# Designing a nanobody against a cystatin-A-like protein

The target is a cystatin-A-like protein from Cyprinidae, and the binder is a nanobody. All structures and outcomes here are computed predictions, untested by experiment.

Target sequence: MSNFGGWSDIKLFNPEVKRICFEVRPEIEKKIGTDFKIFIPVVYSSQLVAGKNYMFKVLVNVDGDGVCVHALIFQALPCDGGELIVTEIQYPKSVDDPLIPPEHLQK

Starting nanobody: QVQLQESGGGLVQPGGSLRLSCAASGSISNLIVSGWYRQAPGKQREPVAISLSARIMFYAEPVKGRFTISRDNAQNKVYLQMNSLKPEDTAVYYCWLILGGSEEISWGQGTQVTVSS

The two are predicted to dock like this:
């Protein structure tokens, strides 16, 4: 069991997870209503469900001490089409805010 | 835009230690994020460590407990202390950082680390 109801420890991005994060960037920007000048994936956690949840910390503003987005992404199983859906956004976040999944997903 | 130069690499036996330095050409007092990547021959570049602040650091699983990222703002340097080195740590190590007010990531040139008996 992981730290929060089946969520992994905090991990550094690998190429595959980075690809997923960039693929959902337009939806993240649309939901927030901003085209970010920078979009730098920092760390993530994942949760195995019927599919996979990701919680991403992304640096999106470097003014002052920096501003992040914490984004929750659902990836459907390949047999269900593999769709990526942005299910929740927490913004603005500081760089030192912990990456904490929504309470309803912490079982 | 600051320039970064790594140093401190070299040949070391398994179980040994190295301290990599990353010297910035200007002030890093407004450092937001810094990190290290490594790339072994024929492999993709992989992350090693990230520092989000002076107190928040994350490490890749293979190096956890053995490597430590740190910074010295007075000397404009970022460090990677590598202990208990293993042959699988052999790679070119690259530092990178993001300063407040900068829209670009600054990258280093790389330093070779070779762990061999």
């Amino acid at each position: 069991m992981s730290n929060f109801g089946g969520w992994s420890d905090i991990k550094l991005f690998n190429p595959e997870v980075k690809r997923i994060c960039f693929e959902v960037r337009p939806e993240i920007e649309k939901k927030i209503g901003t085209d970010f000048k920078i979009f730098i994936p920092v760390v993530y956690s994942s949760q195995l469900v019927a599919g996979k949840n990701y919680m991403f910390k992304v640096l999106v503003n470097v003014d002052g001490d920096g501003v992040c987005v914490h984004a929750l992404i659902f990836q459907a199983l390949p047999c269900d089409g593999g769709e990526l859906i942005v299910t929740e956004i927490q913004y603005p976040k500081s760089v030192d805010d912990p990456l904490i999944p929504p309470e309803h997903l912490q079982k | 835009q600051v320039q970064l130069q790594e140093s401190g690499g070299g040949l070391v036996q398994p179980g040994g230690s190295l301290r990599l330095s990353c010297a910035a050409s200007g002030s890093i007092s407004n450092l937001i994020v810094s990190g290290w990547y490594r790339q072994a021959p024929g492999k993709q570049r992989e992350p090693v460590a990230i520092s989000l602040s002076a107190r928040i650091m994350f490490y890749a699983e293979p190096v956890k407990g053995r490597f430590t990222i740190s910074r010295d703002n007075a000397q404009n340097k970022v460090y990677l202390q590598m202990n208990s080195l293993k042959p699988e740590d052999t790679a070119v190590y690259y530092c990178w950082l993001i300063l407040g007010g900068s829209e670009e990531i600054s990258w280093g040139q790389g330093t070779q680390v070779t762990v061999s008996s």

Numbering is sequential along each chain, with no antibody scheme. The nanobody's CDR1 residue I32 rests on target L59, V62, D65 and G66. In CDR2, I50, L52 and F58 cover target I10, L12, V42, V43 and K57, while I56 meets target D96. CDR3 reaches target K37, I40 and V62.

Each mutant carries two nanobody substitutions and is compared with the current lead, initially this design.

## I98S and S102A

Problem: Up, down or flat: where does predicted binding go with I98S and S102A?

Solution: Down. In CDR3, I98 packs against target I40 and V62, whereas serine only grazes I40. A102 finds target F22, but the pose shifts and I32 and I50 lose contacts. Reduced hydrophobic cover is a plausible cost.

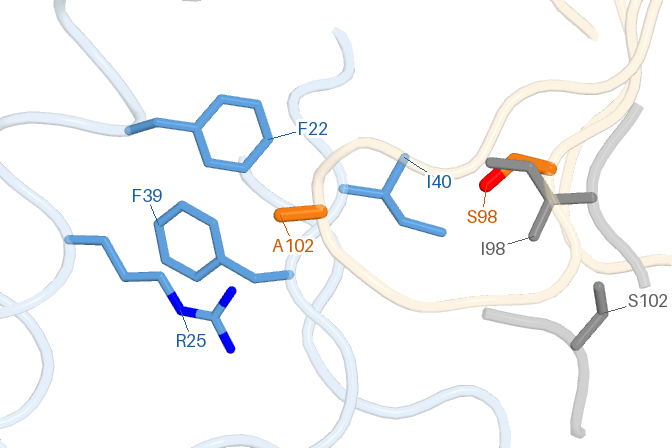
I98S and S102A near target F22 and I40, with the old binder overlaid on the new pose: old side chains gray, new ones orange, target residues blue. Throughout, dashed lines are the polar contacts of just the one model drawn; a bond that most other predictions lack is treated as absent in the text.

## I50F and L52W

Problem: Do I50F and L52W strengthen predicted binding?

Solution: No, it gets much weaker. The original side chains meet over target V42. Two larger rings may crowd this patch, although the mutant cannot be placed reliably enough to tell.

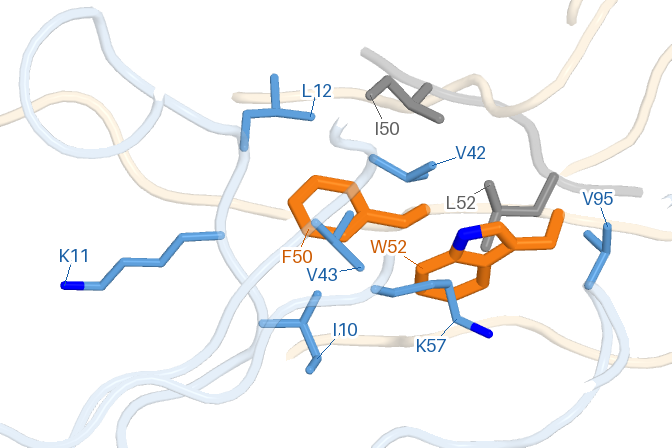
I50F and L52W near target L12, V42 and K57.

## I50F and G100L

Problem: What is the computed verdict on I50F and G100L?

Solution: Strongly unfavorable. I50 sits on target L12 and V42, and G100 skims target V62 and G64. The mutant has no dependable pose. A second such result with I50F casts suspicion on the ring, without isolating it.

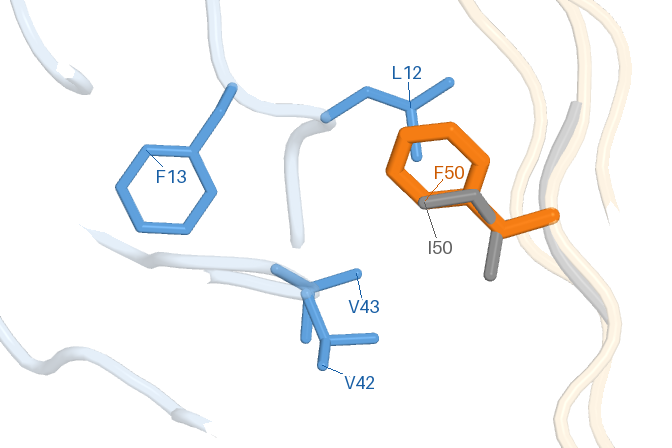
I50F overlaid on the earlier pose, near target L12 and V42.

## I98D and G100S

Problem: After I98D and G100S, is the nanobody expected to bind more or less avidly?

Solution: Far less avidly, it seems. D98 keeps target I40 but loses V62, and S100 has no lasting contact. The pose shifts, breaking the backbone hydrogen bond from G101 to target V62. A charge probably suits this nonpolar surface poorly.

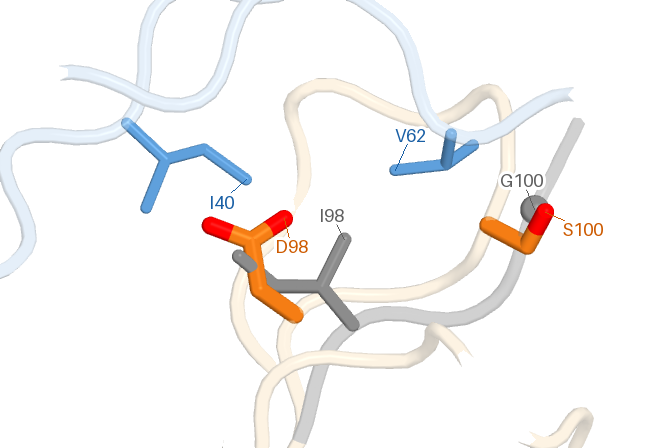
I98D and G100S near target I40 and V62, with the old binder overlaid on the new pose.

## I50V and L52E

Problem: With I50V and L52E, does the modelled nanobody attach better than before?

Solution: No, far less well. No convincing pose emerges. Glutamate might in principle pair with target K57, but both original residues also cover target V42, which a shorter side chain and a charged one may shield badly.

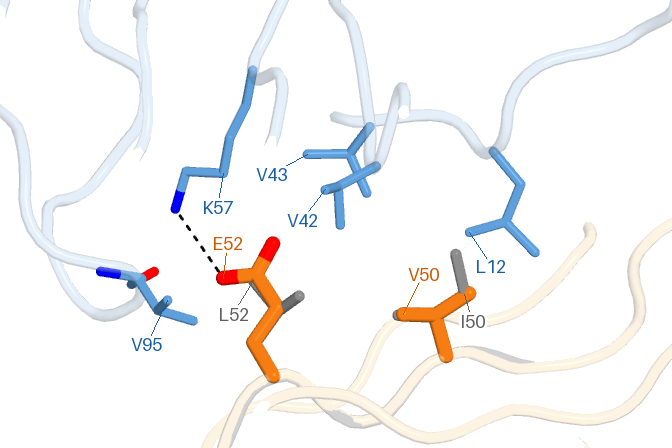
I50V and L52E near target L12, V42 and K57.

## Y59I and I105L

Problem: Do Y59I and I105L send predicted binding up, down or neither?

Solution: Down. Nanobody position 59 only brushes target L12 with either residue. In CDR3, L105 loses the packing that isoleucine makes on target I40, though this need not be the cause.

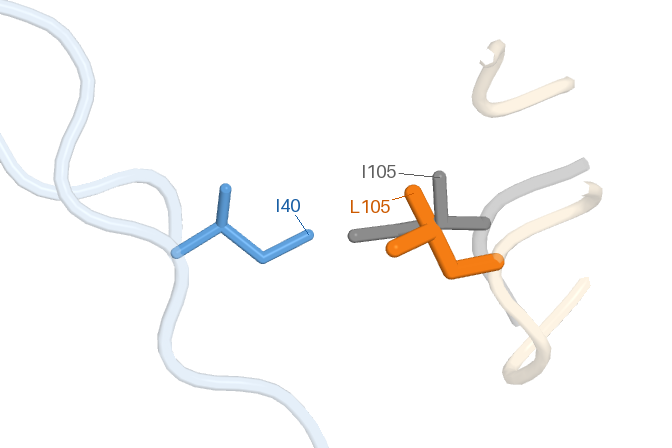
I105L near target I40.

## L52N and F58V

Problem: Is binding predicted to strengthen with L52N and F58V?

Solution: No, it weakens. N52 leaves target V42 and K57 to hydrogen-bond with the backbone of V95. V58 keeps target I10 and V43 and adds K11 and L12. The new contacts apparently cannot replace the larger hydrophobic side chains.

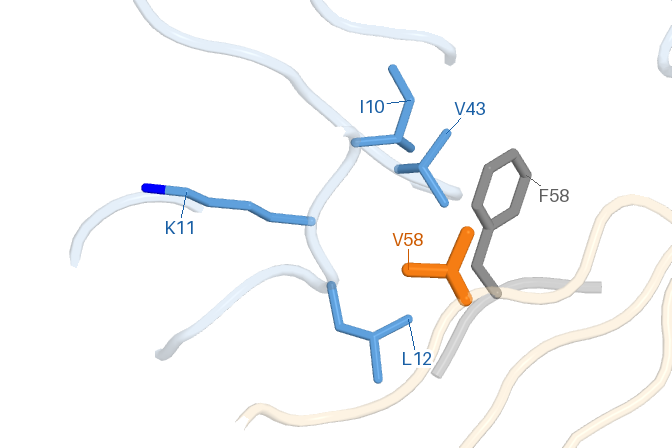
F58V near target I10, K11, L12 and V43.

## L52R and E103W

Problem: What verdict do the predictions give L52R and E103W?

Solution: Unfavorable, with much weaker binding. Arginine brings positive charge to a position beside target V42 and K57, and tryptophan cannot keep E103's salt bridge to target K37. Either could matter, but the pose is too uncertain to say.

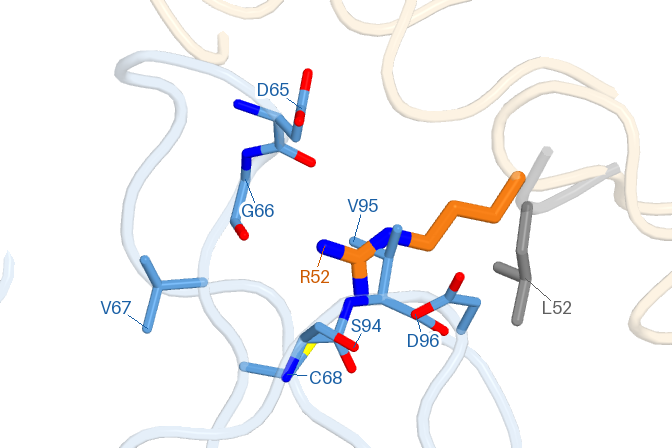
L52R overlaid on the earlier pose, near target D65, V95 and D96.

## I50S and L52I

Problem: Do I50S and L52I make the modelled nanobody bind more or less avidly?

Solution: Much less avidly, it appears. S50 loses target V42 and hardly reaches L12, while I52 keeps V42 but trades K57 for V95. Nanobody R55 gains a salt bridge to target D96, which seems poor compensation for the lost packing.

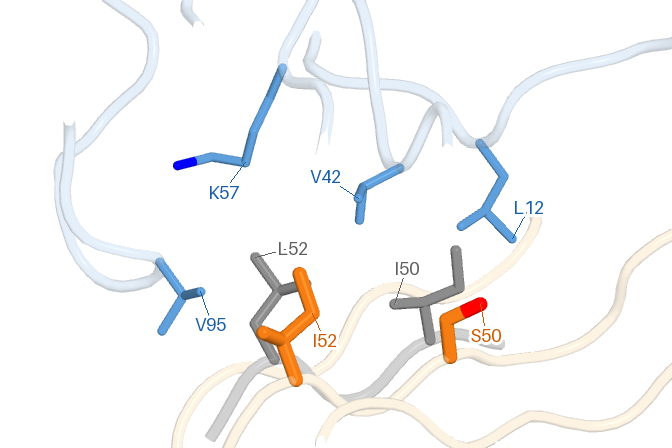
I50S and L52I near target L12, V42, K57 and V95.

## I50A and F58Y

Problem: Is attachment expected to improve after I50A and F58Y?

Solution: No, the mutant attaches less well. Y58 retains target I10 and V43 and adds L12, but A50 loses V42 and only grazes L12. Shrinking position 50 again looks costly.

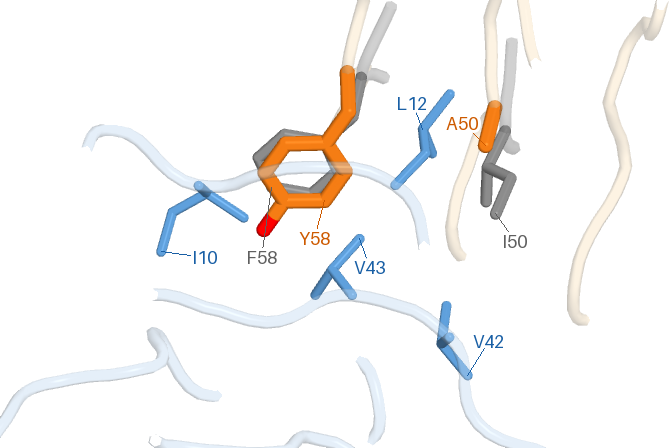
I50A and F58Y near target I10, L12, V42 and V43.

## I32S and Y59M

Problem: Up, down or flat: how do I32S and Y59M affect computed binding?

Solution: Down. M59 stays peripheral, but S32 reduces isoleucine's broad contact to a light touch on target V62. The G101 hydrogen bond to that residue also disappears, suggesting that nonpolar bulk at 32 helps seat the target loop.

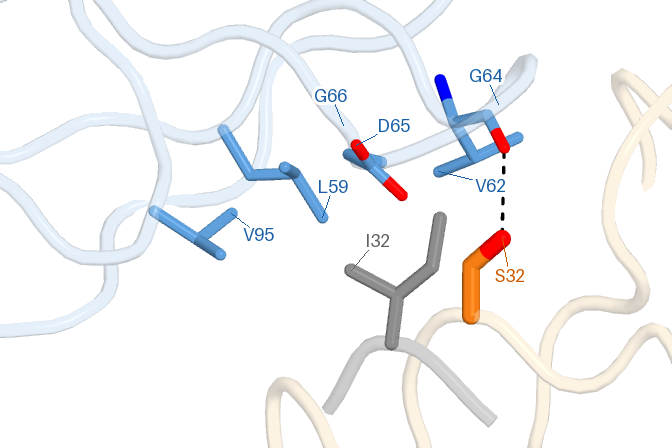
I32S near target L59, V62, D65 and G66.

## G100F and S102K

Problem: Do G100F and S102K strengthen binding in the prediction?

Solution: No, binding gets weaker. F100 settles against target G64 and D65, while I32 loses D65. K102, like serine, scarcely meets target V62. The ring may gain little from this small, acidic loop.

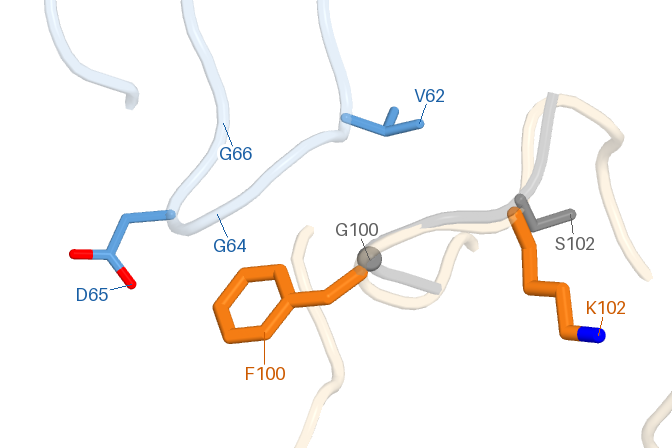
G100F and S102K near target V62, G64 and D65.

## L52F and E103Q

Problem: What is the predicted verdict on L52F and E103Q?

Solution: Unfavorable. F52 keeps target V42 and exchanges K57 for L59 and V95. Neutral Q103 still touches target K37 but forms no salt bridge, a loss that may outweigh the added packing.

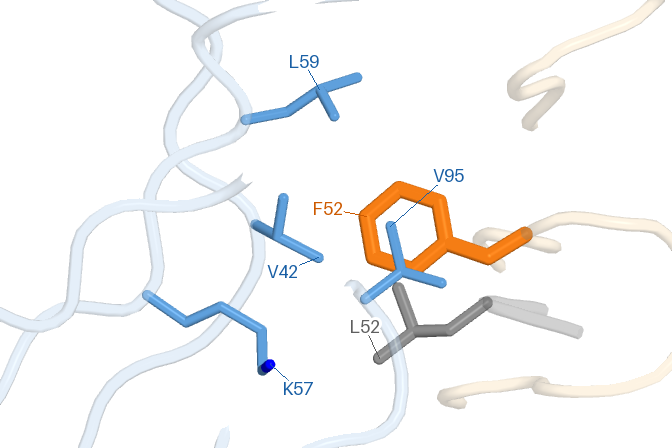
L52F near target V42, K57, L59 and V95.

## I32L and I105N

Problem: After I32L and I105N, is computed binding more or less avid?

Solution: Apparently neither, and the current lead stays. L32 keeps target V62, D65 and G66 but loses L59. N105 lets go of target I40, which nanobody W96 now touches. That replacement may explain why the loss is tolerated here.

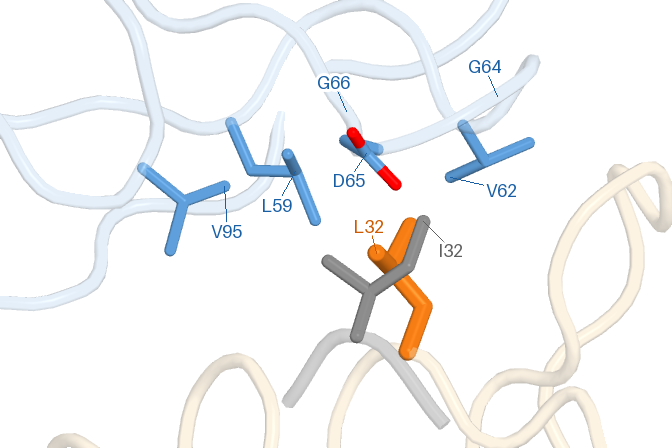
I32L near target L59, V62, D65 and G66.

## I32V and G100K

Problem: With I32V and G100K, is the nanobody predicted to attach better?

Solution: Yes, and this mutant becomes the current lead. V32 packs only on target V62, while neighboring V33 takes over target L59. K100 lies against target G64, where its charge may complement the nearby D63 and D65. Neither substitution can be credited alone.

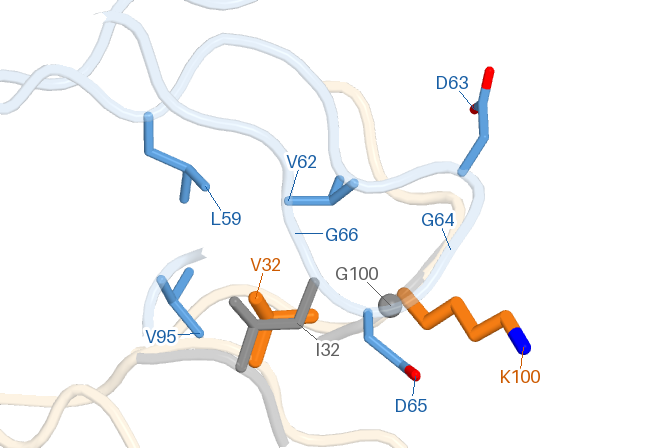
I32V and G100K near target L59, V62, D63, G64 and D65.

## F58W and I98W

Problem: Up, down or flat: what do F58W and I98W do to modelled binding?

Solution: Sharply down. In the current lead, F58 covers target I10 and V43, and I98 rests on target V62. The tryptophans may be too bulky, though no trustworthy pose is available to show it.

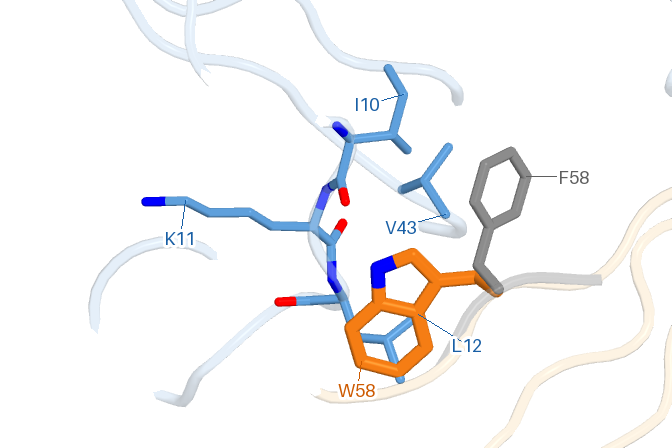
F58W overlaid on the earlier pose, near target I10, L12 and V43.

## F58K and G101E

Problem: Are F58K and G101E expected to strengthen binding?

Solution: No, it becomes much weaker, with no reliable pose. Lysine puts a charge where F58 meets target I10 and V43. Glutamate may disturb the backbone shape that lets G101 bond to target V62.

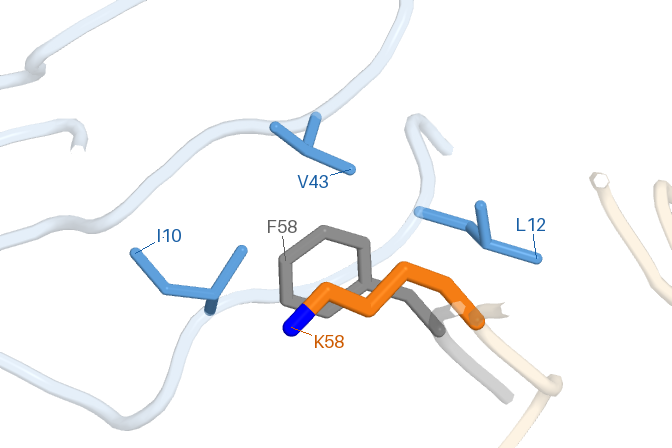
F58K near target I10, L12 and V43.

## V32S and V33Y

Problem: What is the modelled verdict on V32S and V33Y?

Solution: Strongly unfavorable. Y33 extends from target L59 to V62 and V95 and hydrogen-bonds to the backbone of G66. However, S32 loses target V62 and K100 leaves target G64. The tyrosine may intrude on the loop, and serine again makes little contact.

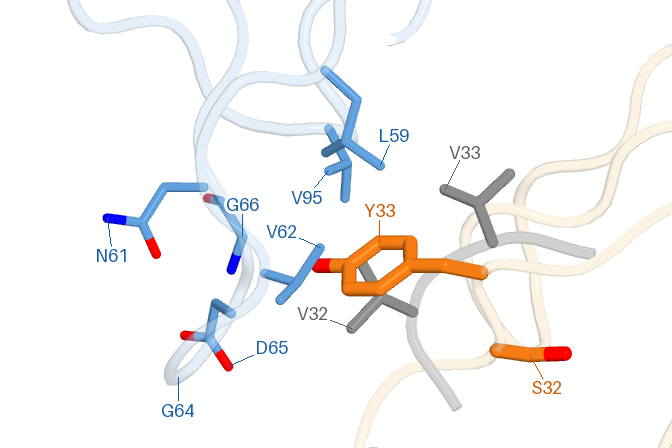
V32S and V33Y near target L59, V62, G66 and V95.

## V33L and I56R

Problem: After V33L and I56R, is predicted binding more or less avid?

Solution: More avid, it seems, making this the current lead. L33 keeps target L59 and reaches V42, while L52 adds target V95. R56 replaces packing on target D96 with a hydrogen bond to its backbone. Fuller hydrophobic cover and the polar contact may both contribute.

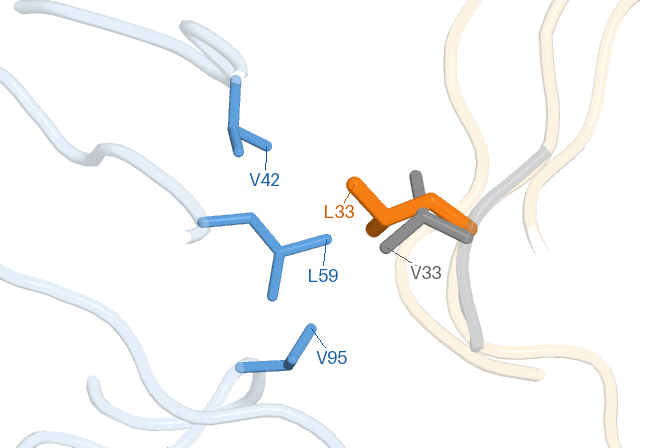
V33L near target V42, L59 and V95.

## The resulting design

The best design carries I32V, V33L, I56R and G100K. It is predicted to bind better than the start, with a confidently modelled interface.

Final nanobody: QVQLQESGGGLVQPGGSLRLSCAASGSISNLVLSGWYRQAPGKQREPVAISLSARRMFYAEPVKGRFTISRDNAQNKVYLQMNSLKPEDTAVYYCWLILKGSEEISWGQGTQVTVSS

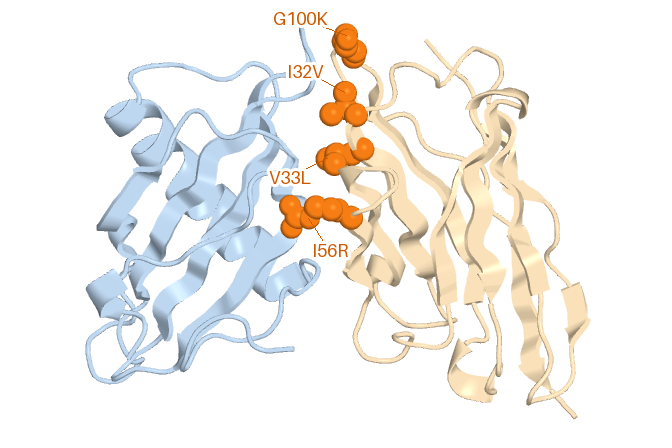
The final complex, with the target pale blue, the binder pale orange and the changed side chains as orange spheres.

## What this target wants

The predictions favor hydrophobic side chains of moderate size over target I10, L12, V42, V43 and L59. Nanobody L33, I50, L52 and F58 provide this cover, and every mutant altering 50, 52 or 58 fares worse. At target V62, they favor a small or medium aliphatic residue at 32, isoleucine at 98 and the backbone hydrogen bond from G101.

Polar groups appear to suit the edges. In the final model, K100 forms a salt bridge with target D65, S53 and R56 hydrogen-bond to target D96, and framework Y37 bonds to target K18.

The predictions discourage charges, very small residues or larger rings on the hydrophobic patch, as well as serine at 32. Extra contacts alone do not ensure better predicted binding. Because all substitutions come in pairs, these preferences for individual positions remain inferences.